# Side-chain replacements in a minibinder against a bacterial 3-hydroxyacyl-CoA dehydrogenase family protein

Target sequence: IPVRKEKAGYVLDSLLVPLLNAAADLAAGGYAEPEDVDKVWRIATGAPMGPFQIYDIIRLNTPYNILSHGDEHAQSLAAWLKENYIDKGRLGIASGEGFYSYKPSAD

Starting binder, 82 residues: SQKDYDLMFLSVITIIAAVVSGYKGNPMDIVDKIYALSEDKLSSLSNEVKDYMDRELSKVDTDEDKKEFMKKILKILEKYTQ

Predicted starting complex, target first:
């Protein structure tokens, strides 16, 4: 059974979760709107997508499940996602609405 | 759970690969099919993409290398989601 320390997939997962959590903290704390966070991220880093665009791609149920099994802070972010988005049917691109609104033809 | 991490990883890499490679279809169609995979196929796909990245990422230097790298990732994704 291979040990996957420092493999590219492990590295990406290990950076992505804290990034998404940090972005959620900014929005939940009222420091910035999701669209503004994403614009700053894309411009400052050259990345093709910001963290809230990523949330909408991965359907909010997925990060919710991950956060729900984490520490007290992660669980508070899970609750924030649930109360403000998931419970309102805002699950991301697949539902037509998440942090952003999507065209009906985009499915 | 590992399923959730696999879904997150594969969804993100699909969109990045589509953008970088100039994929002309709708990459969310691929993401939707990834979500429909059995857990065994999901794990196999995740491992195959990760193994490819582990072999080839250090060789990627130029913008053309990045495009070809991502095209091959898309081929792996399409193999499981046809």
């Amino acid at each position: 059974i291979p040990v996957r320390k420092e493999k590219a997939g492990y590295v990406l997962d290990s950076l992505l979760v804290p990034l998404l959590n940090a972005a959620a903290d900014l929005a939940a704390g009222g420091y910035a709107e999701p669209e503004d966070v994403d614009k700053v991220w894309r411009i400052a880093t050259g990345a093709p997508m910001g963290p809230f665009q990523i949330y909408d791609i991965i359907r909010l149920n997925t990060p919710y499940n991950i956060l729900s099994h984490g520490d007290e802070h992660a669980q508070s972010l899970a609750a924030w996602l649930k109360e403000n988005y998931i419970d309102k049917g805002r699950l991301g691109i697949a539902s037509g609405e998440g942090f952003y609104s999507y065209k009906p033809s985009a499915d | 759970s590992q399923k959730d991490y696999d879904l997150m990883f594969l969804s993100v890499i699909t969109i990045i690969a589509a953008v970088v490679s100039g994929y002309k279809g709708n990459p969310m169609d691929i993401v939707d099919k990834i979500y429909a995979l059995s857990e065994d196929k999901l794990s196999s796909l995740s491992n195959e993409v990760k193994d490819y990245m582990d072999r080839e990422l250090s060789k990627v230097d130029t913008d053309e290398d990045k495009k070809e790298f991502m095209k091959k990732i898309l081929k792996i994704l399409e193999k499981y989601t046809q």

The site on the target was largely helical. Its nonpolar surface included Leu12, Leu16, Val17, Ile57, Ile58, Ile66 and Ile93, with Lys7, Asp13 and the loop residue Arg59 providing charges. Binder helix 1 lay across the nonpolar surface, helix 2 faced target Arg59, and helix 3 met target Lys7 through Gly9.

All structures and outcomes here came from computation, not from experiment. Each round modified the best design so far, called the template, and was compared with it. Replacements always refer to the binder.

## Round 1: Asp54Glu

Asp54Glu was predicted to destabilize the complex strongly. In helix 3, Asp54 had formed a salt bridge with target Lys7 and a hydrogen bond to the backbone of target Ala8. The variant could not be placed reliably. Since glutamate keeps the charge but adds a methylene, side-chain length probably mattered.

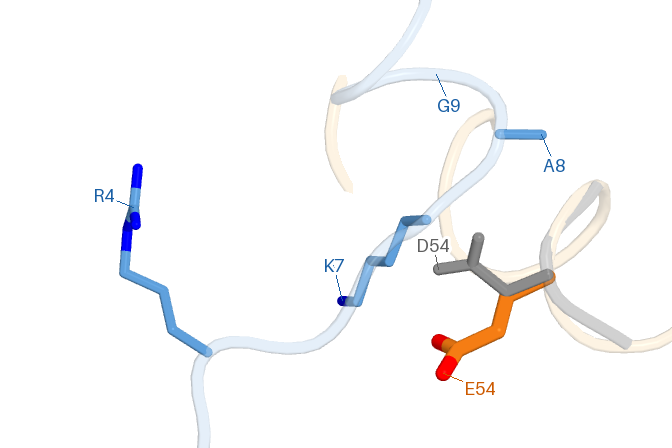
Asp54Glu beside target Arg4, Lys7, Ala8 and Gly9, with the old side chain gray, the new one orange and target residues blue. In every panel, a dashed line is a polar contact in that particular model; the discussion ignores those that don't recur across predictions.

## Round 2: Asn47Asp and Asp54Trp

Together, Asn47Asp and Asp54Trp were computed to be unfavorable. Asn47, also in helix 3, had no stable contact with the target, and the variant's placement was again uncertain. Exchanging the carboxylate at 54 for a bulky ring was the likelier cause, though it was not tested alone.

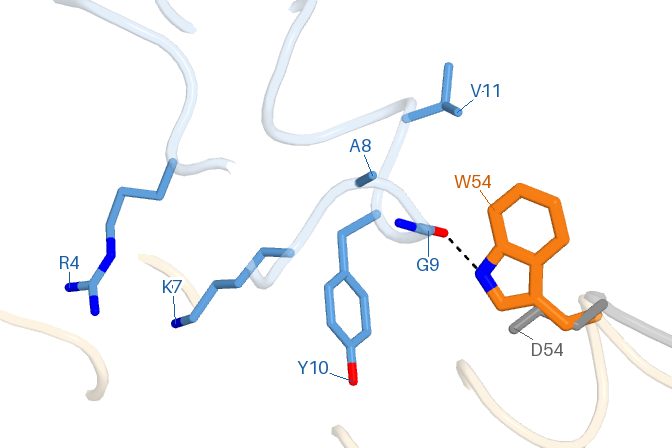
Asp54Trp with target Arg4 and Lys7 through Val11.

## Round 3: Lys67Arg

Lys67Arg left the predicted stability essentially unchanged. This helix 4 position kept its positive charge and had no lasting target contact with either side chain. The starting design remained the template.

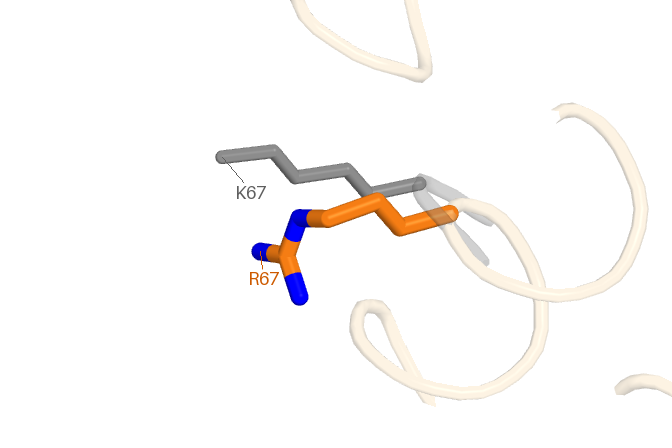
Lys67Arg, with no target residue near enough to be drawn.

## Round 4: Ile16Arg

Ile16Arg was predicted to stabilize the complex and was carried forward. In helix 1, isoleucine had grazed target Met49, and arginine merely brushed target Pro48, which hardly explained the gain. Elsewhere, binder Lys50 met target Glu6, while binder Asp54 gained a hydrogen bond to the target Lys7 backbone but approached the like charge of Glu6.

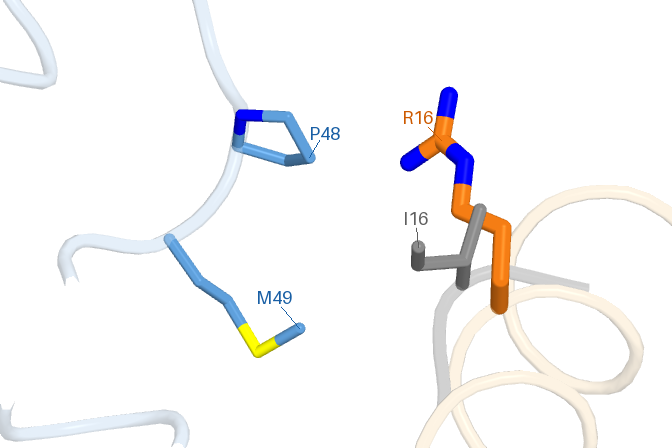
Ile16Arg near target Pro48 and Met49.

## Round 5: Ile15Tyr and Met28Glu

The pair Ile15Tyr and Met28Glu was computed to be favorable, and both entered the template. Position 15 in helix 1 kept target Ile57 and traded Met49 for Ile93. In helix 2, Glu28 preserved methionine's contact with target Ile93 and added a salt bridge to target Arg59, which already paired with binder Asp32. Binder Ser11 and Val12 also gained contacts with target Ile57 and Ile58, respectively. Charge pairing, ring packing or both may have helped.

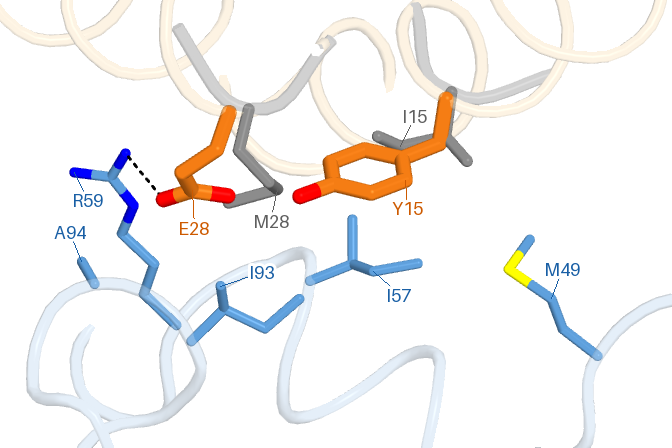
Ile15Tyr and Met28Glu among target Met49, Ile57, Arg59, Ile93 and Ala94.

## Round 6: Phe9Tyr and Glu28Lys

Combining Phe9Tyr with Glu28Lys was predicted to destabilize the complex. The helix 1 ring at 9 stayed on target Leu12 but shifted from Gly9 to Asp13. Lys28 lay against target Ile93 and Ala94 without the bridge to Arg59. Reversing the charge near that arginine was a plausible cost, inseparable here from the added hydroxyl.

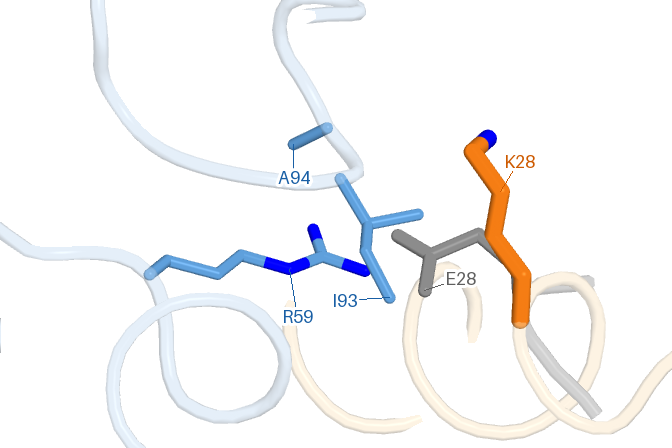
Glu28Lys with target Arg59, Ile93 and Ala94.

## Round 7: Met8His and Glu28Lys

Met8His with Glu28Lys proved highly unfavorable in the calculations. From helix 1, Met8 had reached target Asp13, Leu16, Val17, Ile58 and Ile66. Histidine hydrogen-bonded to Asp13 but lost Val17, and Lys28 again lacked the salt bridge. A polar ring in mostly nonpolar surroundings may have compounded the charge reversal.

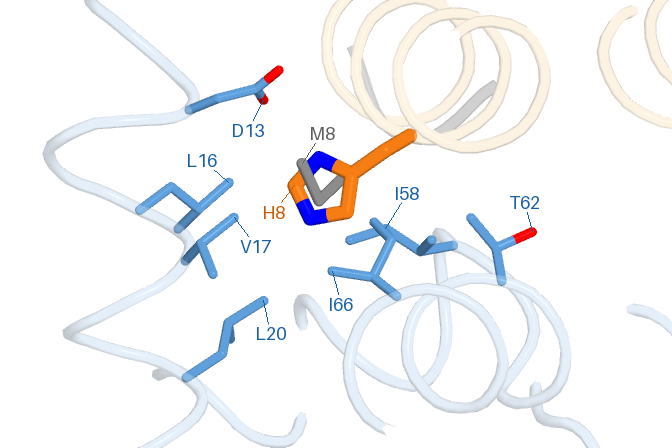
Met8His among target Asp13, Leu16, Val17, Ile58 and Ile66.

## Round 8: Ser11Arg and Glu28Lys

Ser11Arg and Glu28Lys jointly lowered the predicted stability. Arg11, in helix 1, left target Ile57 and hydrogen-bonded to target Thr62 and the Ile58 backbone. Binder Tyr35 lost its own bond to that backbone, and neither Lys28 nor Asp32 bridged to target Arg59. The new bonds apparently did not make up for those lost.

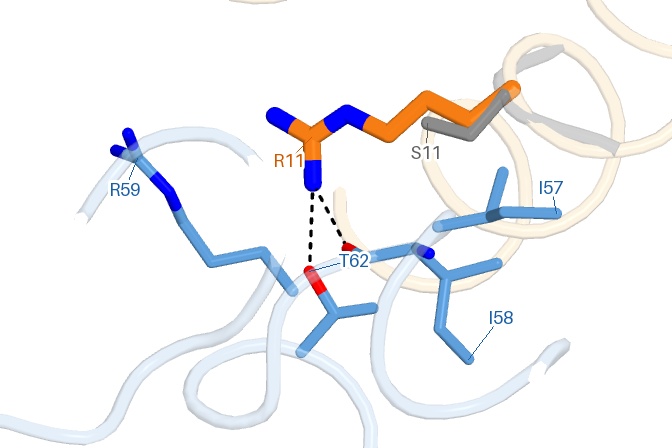
Ser11Arg with target Ile57, Ile58, Arg59 and Thr62.

## Round 9: Phe9Pro and Glu28Val

A large destabilization was predicted for Phe9Pro with Glu28Val. Pro9 touched target Leu12 and Asp13 but not Gly9, and proline lacks the backbone NH needed within a helix. Val28 contacted target Ile93 and Ala94 but could not pair with Arg59. Either change could have been costly.

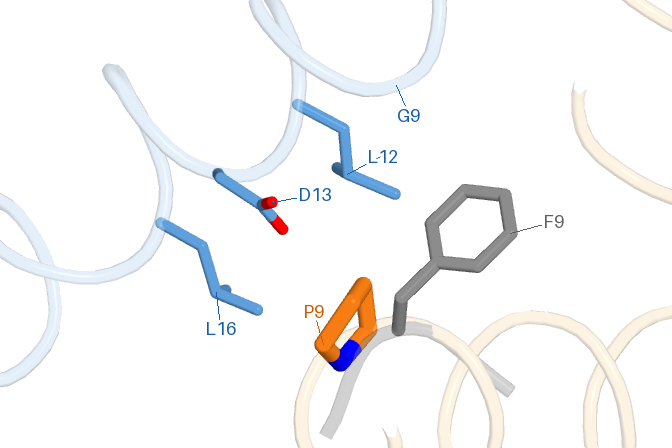
Phe9Pro beside target Gly9, Leu12, Asp13 and Leu16.

## Round 10: Tyr15Leu and Val31Glu

Tyr15Leu plus Val31Glu was computed to be strongly unfavorable. Leu15 kept target Ile57 and exchanged Ile93 for Met49. In helix 2, Glu31 turned a marginal contact with target Arg59 into a salt bridge, while binder residues 11, 12 and 16 lost contacts. Poorer helix 1 packing, or crowding of acids around one arginine, may have outweighed the new bridge.

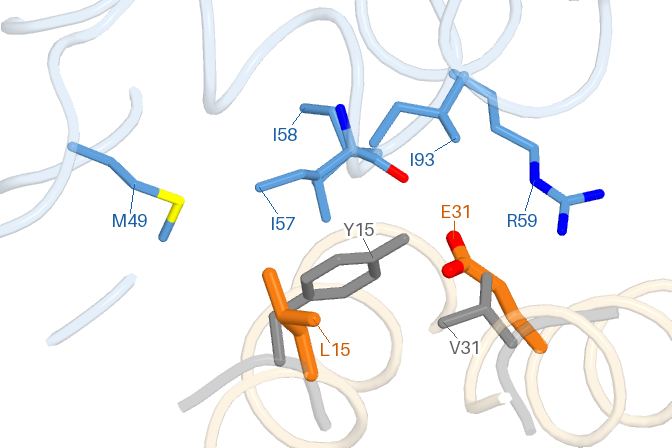
Tyr15Leu and Val31Glu with target Met49, Ile57, Ile58, Arg59 and Ile93.

## Round 11: Leu7Ile

Leu7Ile was computed to be neutral and was not retained. Both isomers only skimmed target Thr62 from helix 1. Elsewhere, binder Lys50 gained a salt bridge to target Glu6, and binder Ser11 lost target Ile57.

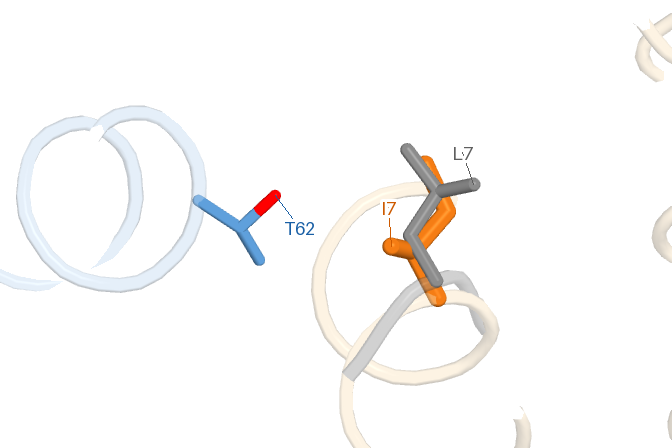
Leu7Ile near target Thr62.

## Round 12: Tyr5Arg and Ser11Asn

The calculations found Tyr5Arg with Ser11Asn unfavorable. In helix 1, Tyr5 had rested on target Asp13 and Ile66, whereas arginine bridged to Asp13 and left Ile66 behind. Asn11 moved from target Ile57 to Ile58, which binder Val12 no longer touched. An ion pair may have been a poor substitute for nonpolar packing.

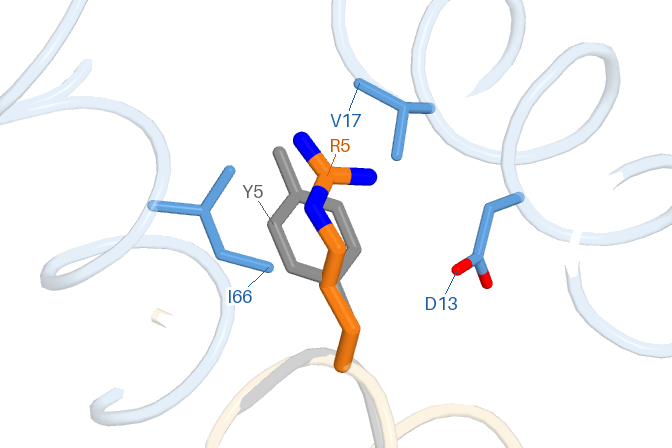
Tyr5Arg with target Asp13, Val17 and Ile66.

## Round 13: Met8Ile

Met8Ile made no appreciable difference to predicted stability, so methionine stayed. Isoleucine kept target Ile58 and gained Thr62 but lost Asp13, Leu16, Val17 and Ile66. Binder Tyr5 picked up target Val17, perhaps compensating in part. Methionine's long reach thus seemed dispensable.

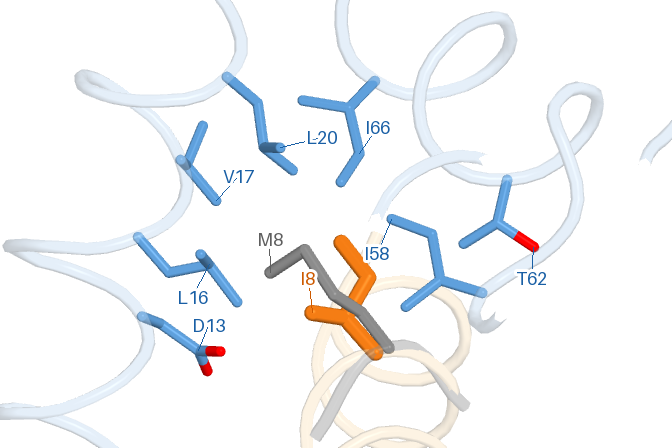
Met8Ile among target Leu16, Val17, Ile58, Thr62 and Ile66.

## Round 14: Ser11Val and Glu39Asp

Ser11Val together with Glu39Asp was predicted to stabilize the complex, giving a new template. Where serine had touched target Ile57, valine engaged both Ile57 and Ile58. Binder Val12 gained target Leu12, although Tyr15 lost target Ile93 and Arg16 lost target Pro48. Position 39 in helix 3 had no persistent contact before or after, so a small nonpolar group at 11 was the likelier, though unisolated, source of the gain.

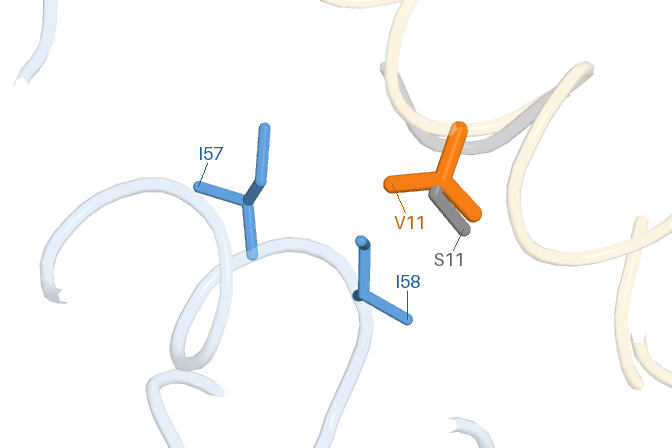
Ser11Val beside target Ile57 and Ile58.

## Round 15: Phe9Asn and Val12Ala

Phe9Asn and Val12Ala were computed to be an unfavorable combination. Asn9 kept target Leu12 and hydrogen-bonded to target Asp13, but Ala12 lost valine's hold on target Leu12 and Ile58. Binder Asp4 also lost its hydrogen bond to target Asn65. Shrinking both helix 1 side chains probably left the nonpolar surface less well covered.

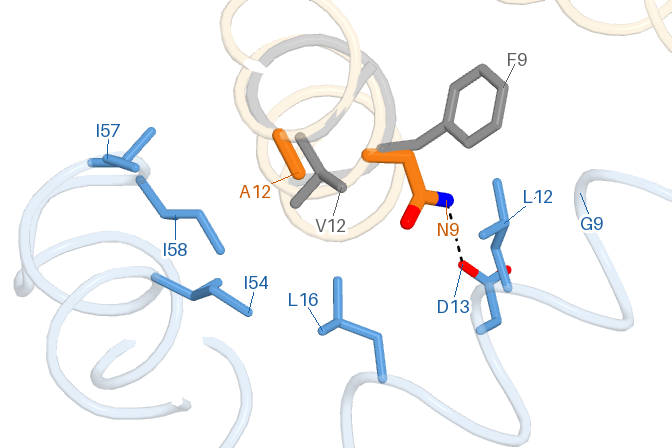
Phe9Asn and Val12Ala with target Gly9, Leu12, Asp13 and Ile58.

## Round 16: Asp54Val

Predicted stability fell sharply with Asp54Val. Valine contacted target Arg4 and Lys5 and gave up aspartate's hydrogen bonds to the backbone of target Lys7 and Ala8. Removing the negative charge near target Glu6 evidently did not compensate. As with glutamate and tryptophan, the result suggested a need for a short hydrogen-bond acceptor.

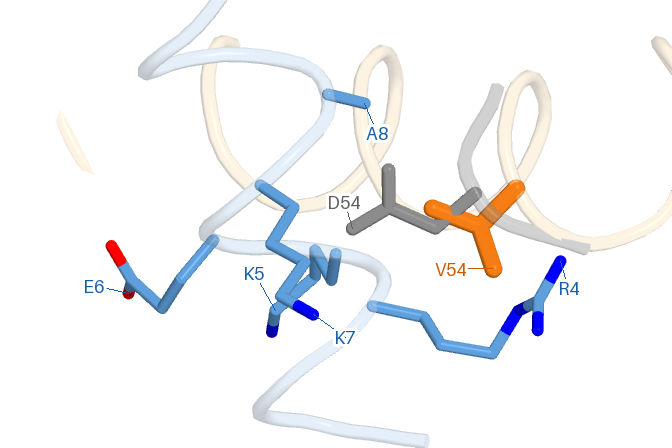
Asp54Val with target Arg4 through Ala8.

## Round 17: Glu28Tyr

Glu28Tyr was predicted to destabilize the complex greatly. Tyrosine lay against target Ile57, Ile93 and Ala94 and hydrogen-bonded to Arg59 and the Ile57 backbone. However, the salt bridge disappeared, as did binder Val12's contact with target Ile58. In line with the lysine and valine variants, added contacts seemed unable to replace the negative charge.

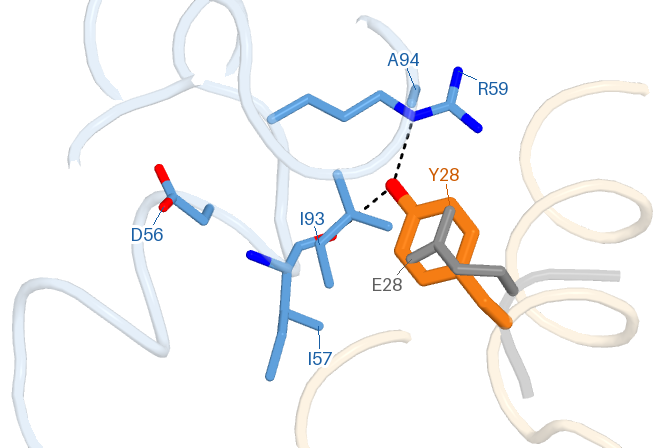
Glu28Tyr among target Asp56, Ile57, Arg59, Ile93 and Ala94.

## The resulting design

The best design came from round 14 and carried Ser11Val, Ile15Tyr, Ile16Arg, Met28Glu and Glu39Asp. It was computed to be far more favorable than the start, with a confidently modelled interface.

Final sequence: SQKDYDLMFLVVITYRAAVVSGYKGNPEDIVDKIYALSDDKLSSLSNEVKDYMDRELSKVDTDEDKKEFMKKILKILEKYTQ

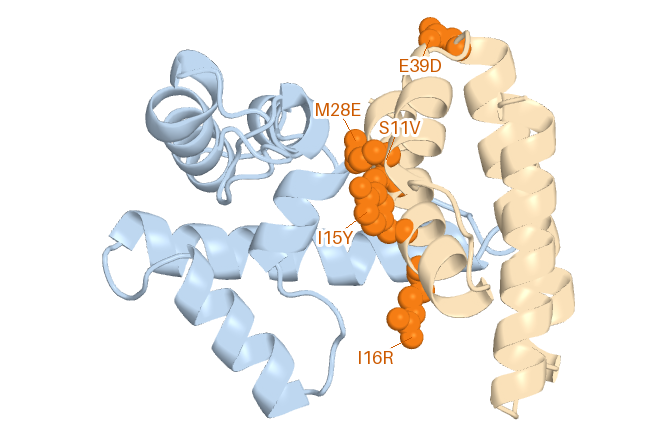
The whole final complex, with the target pale blue, the binder pale orange and side chains that differ from the start as orange spheres.

## What the predictions favored

Along binder helix 1, the predictions favored nonpolar coverage of target Leu12, Ile57, Ile58 and Ile66, supplied by aromatic rings at 5, 9 and 15, valines at 11 and 12, and methionine or isoleucine at 8. Much of this evidence came from paired replacements. Arg16 was also favored, for unclear reasons.

The preferred polar anchors were binder Glu28 and Asp32 against target Arg59, and binder Asp54 against the backbone of target Lys7 and Ala8. Binder Asp4 and Tyr35 added hydrogen bonds to target Asn65 and Thr62, but were never varied.

The predictions argued against lengthening Asp54 or making it nonpolar, removing the acid at 28, placing proline at 9, and trading helix 1 packing for new hydrogen bonds or salt bridges.